# Antibody Fv design against Cellvibrio japonicus pyrimidine/purine nucleoside phosphorylase

Target sequence: MFKVNEYFDGAVKSIAFQTETLPATVGVMAKGSYEFGTSQKEYMTVVSGSLTVVLPGSDKAETFTQGQTFIVEANQRFNVTADVESSYLCCYE

Starting VH and VL, each numbered sequentially: VH: QVQLQQSGPRLVRPSQTLSLTCAISGDSISGSLHWWSWIRQSPSRGLEWLGRTLVIIFVMNDYAVSVKSRITVNPDTSRNQFTLQLNSVTPEDTALYYCARFAFKGLKLDIWGQGTLVTVSS VL: QSALTQPASVSGSPGQSITISCTGTSSDIGRYNYVSWYQQHPDKAPKVLLYEVSKRPSGVSSRFSGSKSGNTASLTISGLQAEDQADYHCSSFGSGSQLVFGGGTKLTVL

Computed backbone of the complex, before any changes:
Amino acid sequence: MFKVNEYFDGAVKSIAFQTETLPATVGVMAKGSYEFGTSQKEYMTVVSGSLTVVLPGSDKAETFTQGQTFIVEANQRFNVTADVESSYLCCYE
Amino acid sequence: QVQLQQSGPRLVRPSQTLSLTCAISGDSISGSLHWWSWIRQSPSRGLEWLGRTLVIIFVMNDYAVSVKSRITVNPDTSRNQFTLQLNSVTPEDTALYYCARFAFKGLKLDIWGQGTLVTVSS
Amino acid sequence: QSALTQPASVSGSPGQSITISCTGTSSDIGRYNYVSWYQQHPDKAPKVLLYEVSKRPSGVSSRFSGSKSGNTASLTISGLQAEDQADYHCSSFGSGSQLVFGGGTKLTVL
Repeated sequence: MFKVNEYFDGAVKSIAFQTETLPATVGVMAKGSYEFGTSQKEYMTVVSGSLTVVLPGSDKAETFTQGQTFIVEANQRFNVTADVESSYLCCYE
Repeated sequence: QVQLQQSGPRLVRPSQTLSLTCAISGDSISGSLHWWSWIRQSPSRGLEWLGRTLVIIFVMNDYAVSVKSRITVNPDTSRNQFTLQLNSVTPEDTALYYCARFAFKGLKLDIWGQGTLVTVSS
Repeated sequence: QSALTQPASVSGSPGQSITISCTGTSSDIGRYNYVSWYQQHPDKAPKVLLYEVSKRPSGVSSRFSGSKSGNTASLTISGLQAEDQADYHCSSFGSGSQLVFGGGTKLTVL
């Protein structure tokens, strides 16, 4: 039975599942800005919409759209702006 | 053992579409955590990544900025293969084309096809 | 023009060590630690030698080692052997989800 994870008062929701190699989540973000922390390395791929991200160790924002991937190492914090309602695949390692 | 087998025309006229196919054996294009990628090699430019497809529930394609306006990579899950289509080719697109598996773990191109030399010429 | 800069050629004698440099920018080599090296013998497809700067896949000799400082990655081959004569390519995953390569280095073993 899949459980829905909720963050930021329901503005971000995801469902966890197992791929053939890594655990993953598929999620949605309402338009808005969020600060996330990682406990594992995360491979974030945009499925739809637009995420503008300030990655750890960077002072510059980068914008990612469908099919594009960014990576955050374990035990980091980073900022994400969903420029529009967006969806993503996140794989954990 | 995972293998990638390429096929497609070796001569393409300028302004036409270059089309190549990469067939996968020993692994699955869908559900696995690998991007399936196209790379080309020329004496003047060396190795150049063109694009990749990821098929996990959704098809998620990503392309090199230099070719983004002209390229499509299409997975075919029923045949366990993926294609490259490069539109509006010029002689500068003459190159040795490879397909390759780009693994999530380590972000390495760990399995390569045999290569297909494509000449763009009148 | 390649996105990453490598020397066009390097030579060495059997038993020596050689180093091949790969210089990029803060948008590629400086962005992440996802630098890979590929060995390519004549008329063959490239083969991964190193990934994540310094990690070796199973079956790759410990004579191959890698490092990175700032925007420059290095491949070092110790105990040079005749079969090491090949082209060597660096790559980096970086900003904008782009994968970029160096121009390649031809290693000659004399």

All structures and binding effects described here were predicted, and none was measured.

## The VH loops and the E62 salt bridge

The first candidate combined VH L33->I, I57->G and M60->L, and its complex was likely looser than that of the starting design, the initial reference. VH I33 shifted from target L22 and C91 to T19 and T21, and VH L60 from target T45 and L89 to V47 and Q66. VH G57, lacking a side chain, lost target F17. No single substitution could be blamed.

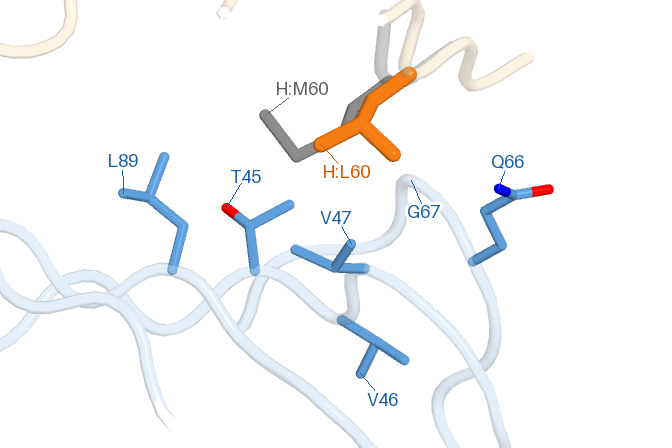
VH M60->L near target T45, V47, Q66 and L89, with the old side chain gray, the new one orange and target residues blue. Throughout, dashed lines are the polar contacts of just the one model drawn; the description keeps to bonds found in a majority of the models.

The modeled complex suggested that VL R31->M, in CDR-L1, greatly loosened binding. The arginine had rested against target L55 and formed a salt bridge with E62, whereas methionine touched only target S58. Leaving that glutamate without a positive partner probably contributed.

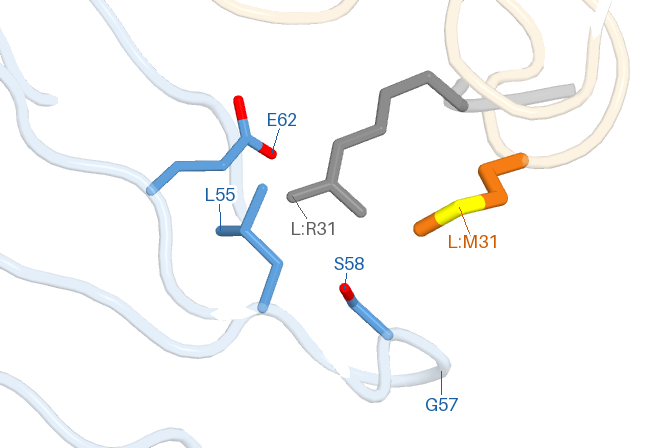
VL R31->M beside target L55, G57, S58 and E62.

Introduced together, VH I56->D, I57->V and L109->F were predicted to impair binding. Both CDR-H2 positions lost target F17, and VH D56 also lost target L89, while VH 109 made no lasting contact before or after. Aspartate plausibly suited this hydrophobic patch poorly, though it was not tested alone.

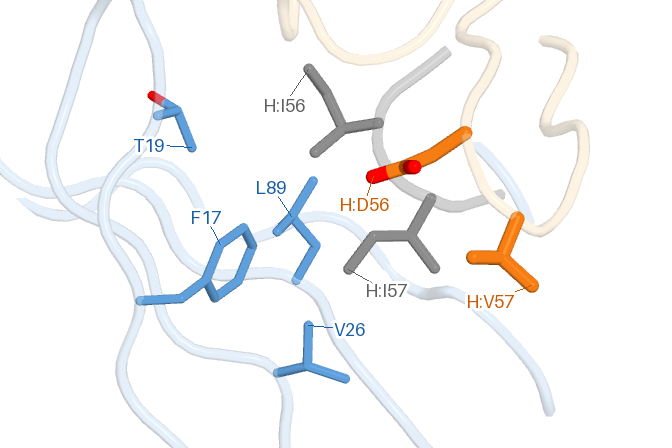
VH I56->D and I57->V with target F17, T19, V26 and L89.

With VH I57->V alone, predicted recognition was far poorer than in the reference. Valine still reached target F17, but neighboring VH I56 left target F17 and L89 for T19. Removing one methyl group may have changed how the loop sat.

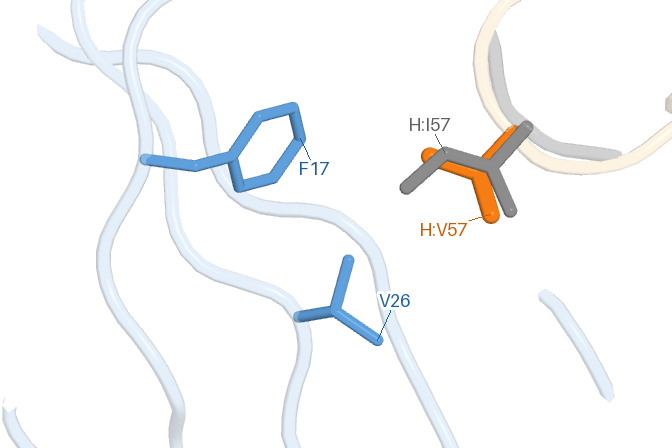
VH I57->V beside target F17 and V26.

The complex bearing VH I57->W was likely much looser than the reference. The bulky ring met target V26 instead of F17, while VH I56 lost target F17 and VH L33 lost target L22 and C91. Since smaller and larger residues both fared badly, the position seemed to favor isoleucine's shape.

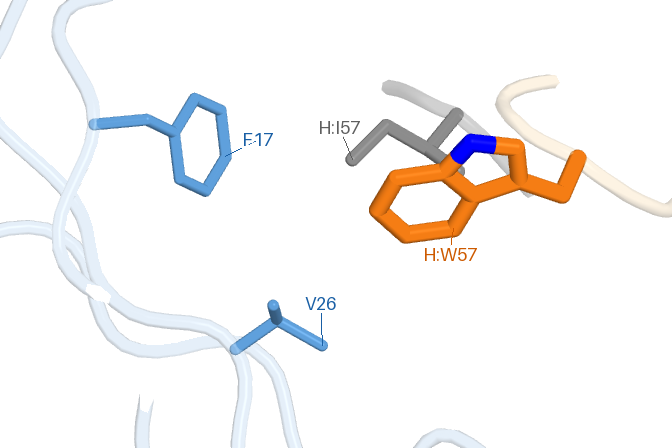
VH I57->W beside target F17 and V26.

Modeling suggested that VH W35->N, in CDR-H1, loosened binding. Tryptophan had lain against target T69, but asparagine made no lasting contact. A new hydrogen bond from VH R52 to target T69 apparently did not make up for the ring.

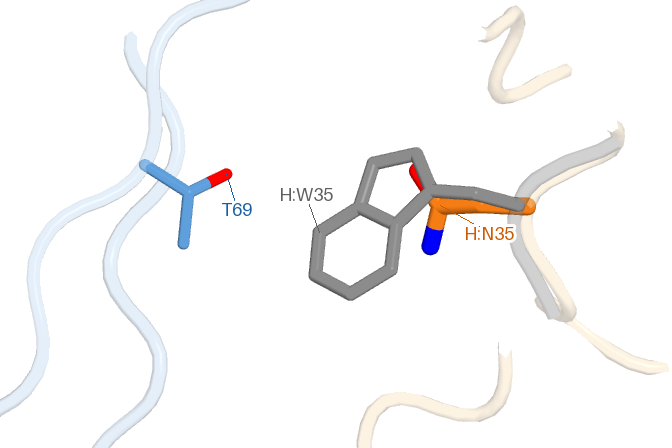
VH W35->N with target T69.

When introduced into CDR-H2, VH V59->N was predicted to impair binding. Valine had only grazed target Q66, and asparagine held no contact. The cost may have been indirect, as VH I56 and I57 both slipped off target F17.

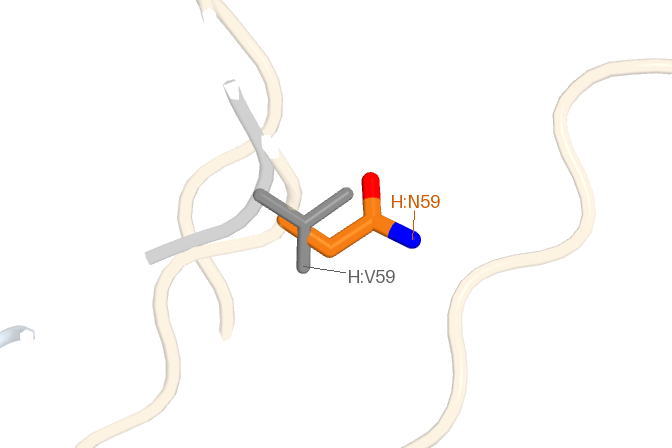
VH V59->N, with no target residue near enough to draw.

## CDR-H1, CDR-H2 and the VL loops

In the candidate with VH L33->I, VH M60->L and VL Y34->V, predicted recognition about equaled that of the reference, still the starting design. VH I33 moved to target T19, and VH L60 to target V47 and Q66. VL V34 kept target I71 but lost tyrosine's hydrogen bonds to K41 and E73, suggesting that these were dispensable or offset.

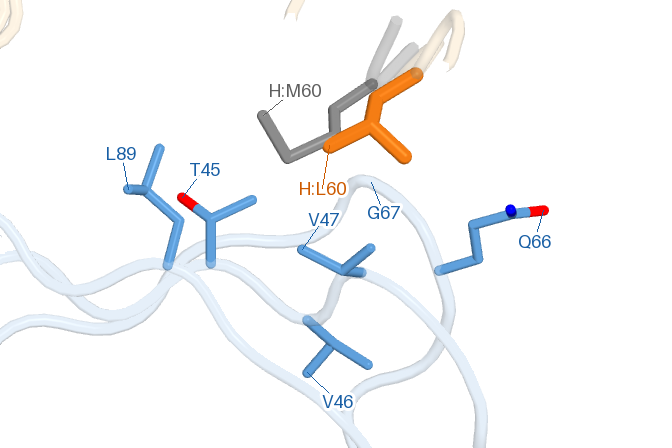
VH M60->L among target T45, V47, Q66 and L89.

The complex bearing VH H34->Y, VH M60->L and VL S95->R was likely tighter, and it became the reference. VH Y34 reached target T21, where histidine had made no lasting contact, and VH L60 again traded target T45 and L89 for V47 and Q66. In CDR-L3, VL R95 formed a salt bridge with target E62, which serine had only brushed. The charge pairing plausibly helped, but no substitution was isolated, and VH I56 lost target F17 despite the gain.

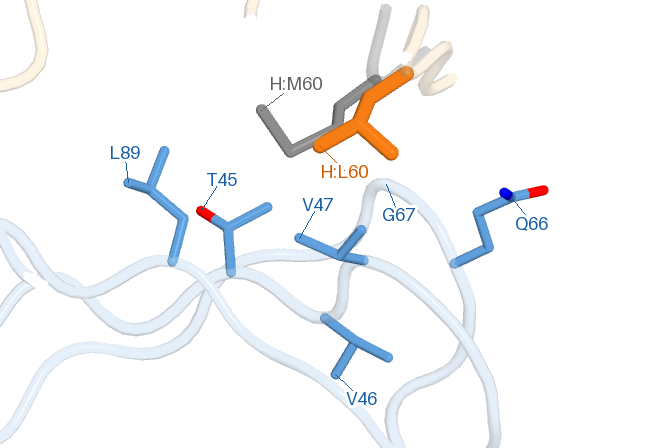
VH M60->L with target T45, V47, Q66, G67 and L89.

The model suggested that VH N61->Y left binding about unchanged. Both side chains merely skimmed target Q66 and G67, so the added ring apparently found little to bury itself against.

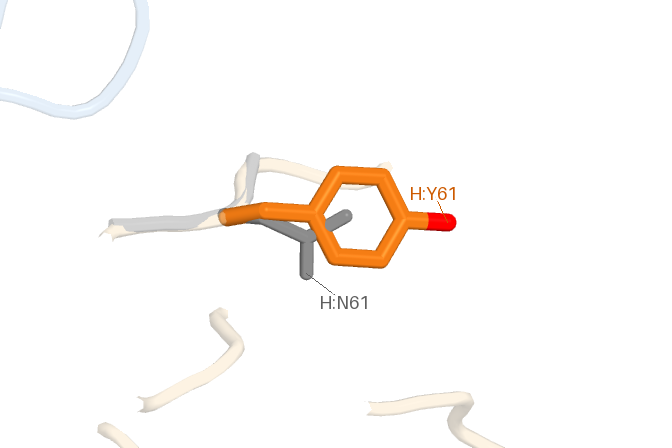
VH N61->Y, with no target residue near enough to draw.

When introduced into this binder, VL R31->W slightly improved predicted binding and was carried into the reference. It exchanged a salt bridge with target E62 for ring contacts along the target loop of L55, P56, G57 and S58. Unlike in the methionine candidate, VL R95 was present to pair with the glutamate, which probably made the exchange affordable.

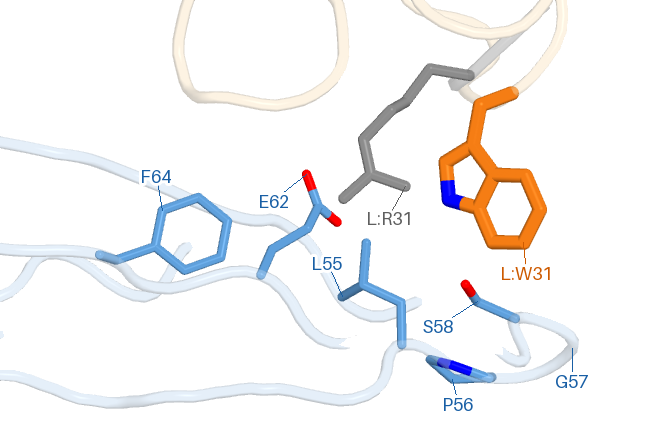
VL R31->W with target L55, P56, G57, S58 and E62.

In the VL Y34->A candidate, predicted recognition roughly matched the reference. Tyrosine had hydrogen-bonded to target K41 and E73 and leaned on K41, Y43 and I71. Alanine kept none of this, so those contacts seemed to add little net stability.

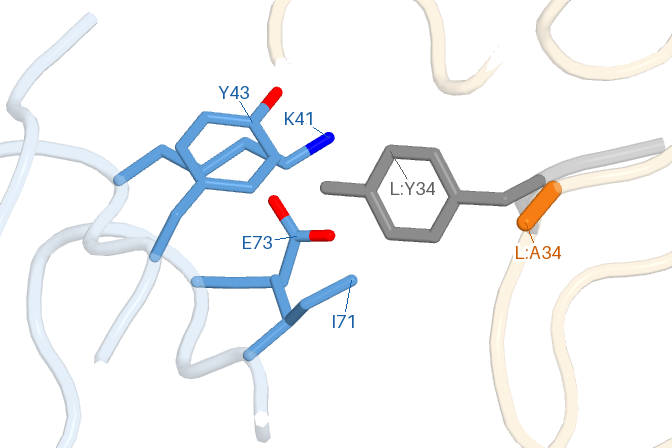
VL Y34->A facing target K41, Y43, I71 and E73.

The complex with VL Y34->V was likely about as tight as the reference. Valine retained only target I71, while VL K55 gained a salt bridge with target E93. Tyrosine's hydrogen bonds may have offered little over bonds to water, but it stayed in the reference.

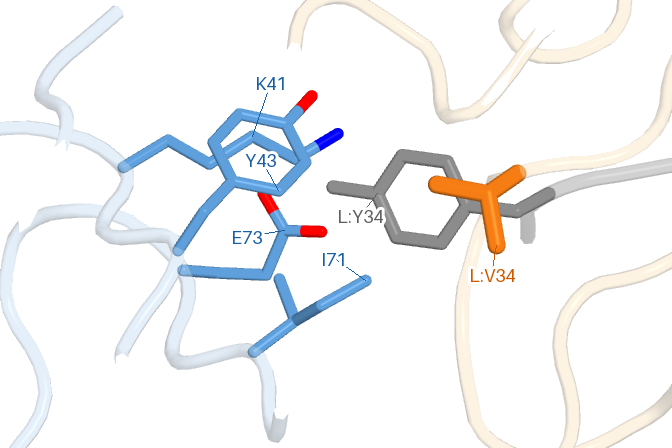
VL Y34->V facing target K41, Y43, I71 and E73.

## The target strands around T45 and F17

Modeling suggested that VH W35->Y, F58->Y and N61->L together greatly loosened binding. VH Y35 replaced tryptophan's packing against target T45 and G67 with hydrogen bonds to target T69 and the G67 backbone. VH Y58 still met target V47, and VH L61 remained peripheral. Together with the asparagine result, this pointed to a need for the large ring at VH 35, though the other substitutions could have contributed.

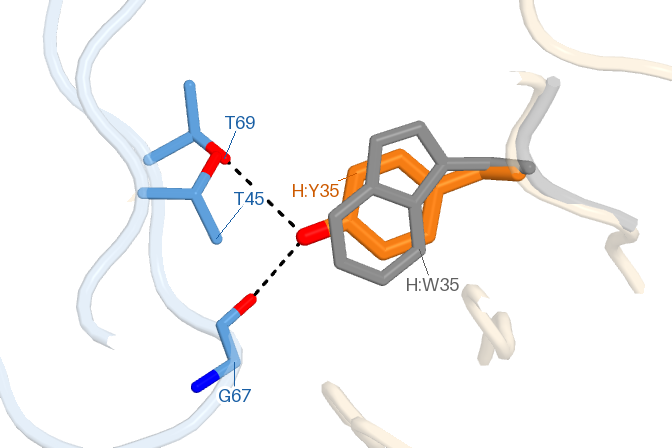
VH W35->Y with target T45, G67 and T69.

Introduced alone, VH I56->F improved predicted binding and gave the new reference. Isoleucine had by then no lasting target contact, whereas phenylalanine reached target F17. VH L33 and L54 also gained target L89, and VH F58 gained target V26. The longer, aromatic side chain probably seated the loops better on this hydrophobic surface.

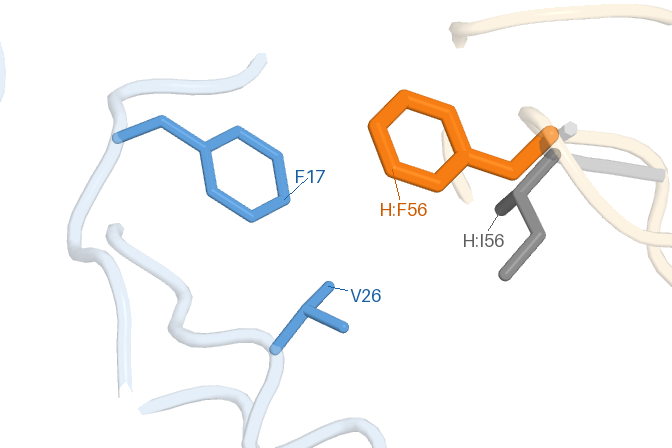
VH I56->F beside target F17 and V26.

## The surface around Y43 and I71

With VH K108->T, VL W31->G and VL Y34->A, predicted recognition was about equal to the reference. VH 108 held no contact either way. VL G31 gave up target L55, G57 and S58, and VL A34 gave up target K41, Y43, I71 and E73. VL R95 picked up target L55, perhaps compensating in part, and neither VL ring appeared essential.

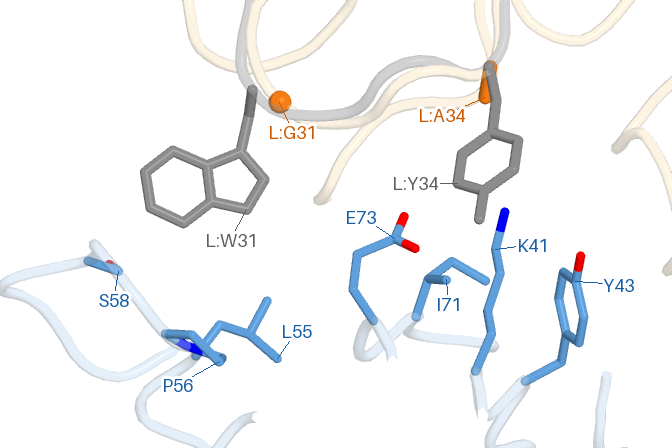
VL Y34->A and W31->G with target K41, Y43, L55, S58, I71 and E73.

The complex bearing VH L107->M, in CDR-H3, was likely little different from the reference. Methionine covered target Y43 and I71 as leucine had, consistent with their similar size and hydrophobicity.

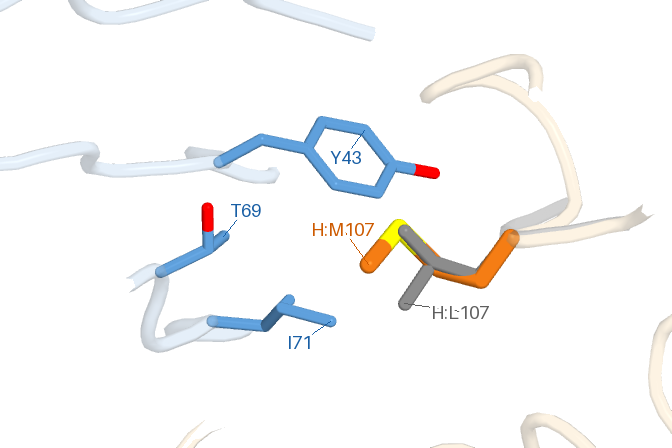
VH L107->M with target Y43, T69 and I71.

The model suggested that VH Y34->F, VH F56->Y and VL Y34->A together left binding about unchanged. VH F34 kept target T21 and VH Y56 kept target F17, so the rings seemed to matter more than the hydroxyls. VL A34 again shed tyrosine's contacts without evident cost.

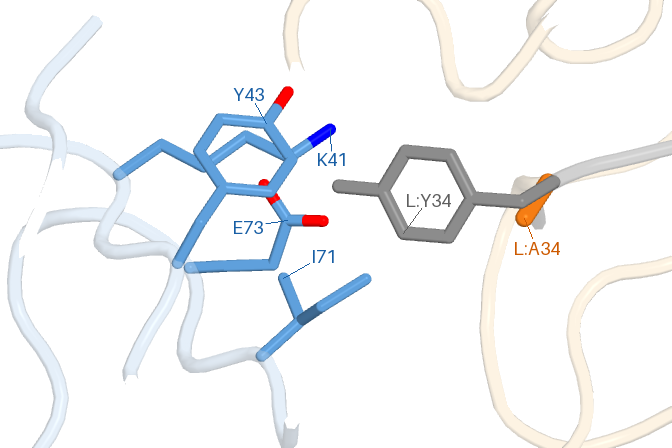
VL Y34->A with target K41, Y43, I71 and E73.

## The whole interface

The best design carried VH H34->Y, I56->F and M60->L with VL R31->W and S95->R, and was predicted to bind far better than the start, with a confidently modeled interface.

Final VH and VL: VH: QVQLQQSGPRLVRPSQTLSLTCAISGDSISGSLYWWSWIRQSPSRGLEWLGRTLVFIFVLNDYAVSVKSRITVNPDTSRNQFTLQLNSVTPEDTALYYCARFAFKGLKLDIWGQGTLVTVSS VL: QSALTQPASVSGSPGQSITISCTGTSSDIGWYNYVSWYQQHPDKAPKVLLYEVSKRPSGVSSRFSGSKSGNTASLTISGLQAEDQADYHCSSFGRGSQLVFGGGTKLTVL

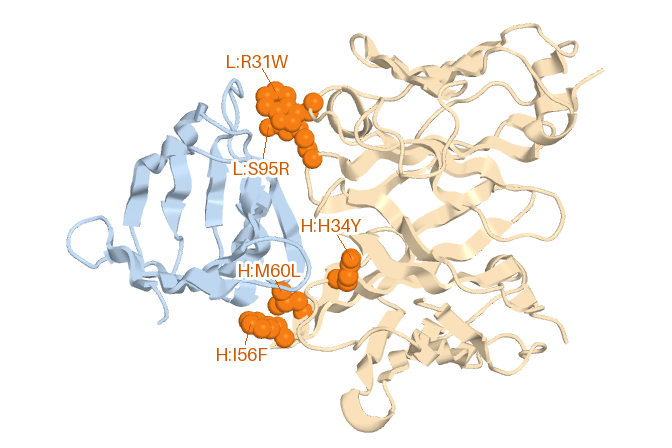
The final complex, with the target pale blue, the binder pale orange and side chains that differ from the start as orange spheres.

The predictions favored hydrophobic and aromatic VH side chains across the target's strands: an aromatic at VH 56 against target F17, tryptophan at VH 35 against target T45 and G67, and isoleucine at VH 57, perhaps for loop shape, since it ended without a direct contact. VH L33, L54, F58, L60 and F104 extended this cover over target V26, V47, L89 and C91. Either tyrosine or phenylalanine served at VH 34, and leucine or methionine at VH 107.

On VL, the predictions favored an arginine paired with target E62, from position 31 or 95. With VL R95 in place, tryptophan at VL 31 added a slight benefit, while VL Y34 was replaceable despite its hydrogen bonds.

The predictions disfavored leaving target E62 unpaired, putting smaller polar residues at VH 35, resizing VH I57 and placing asparagine at VH 59. Aspartate at VH 56 also looked unfavorable, though it was seen only in combination.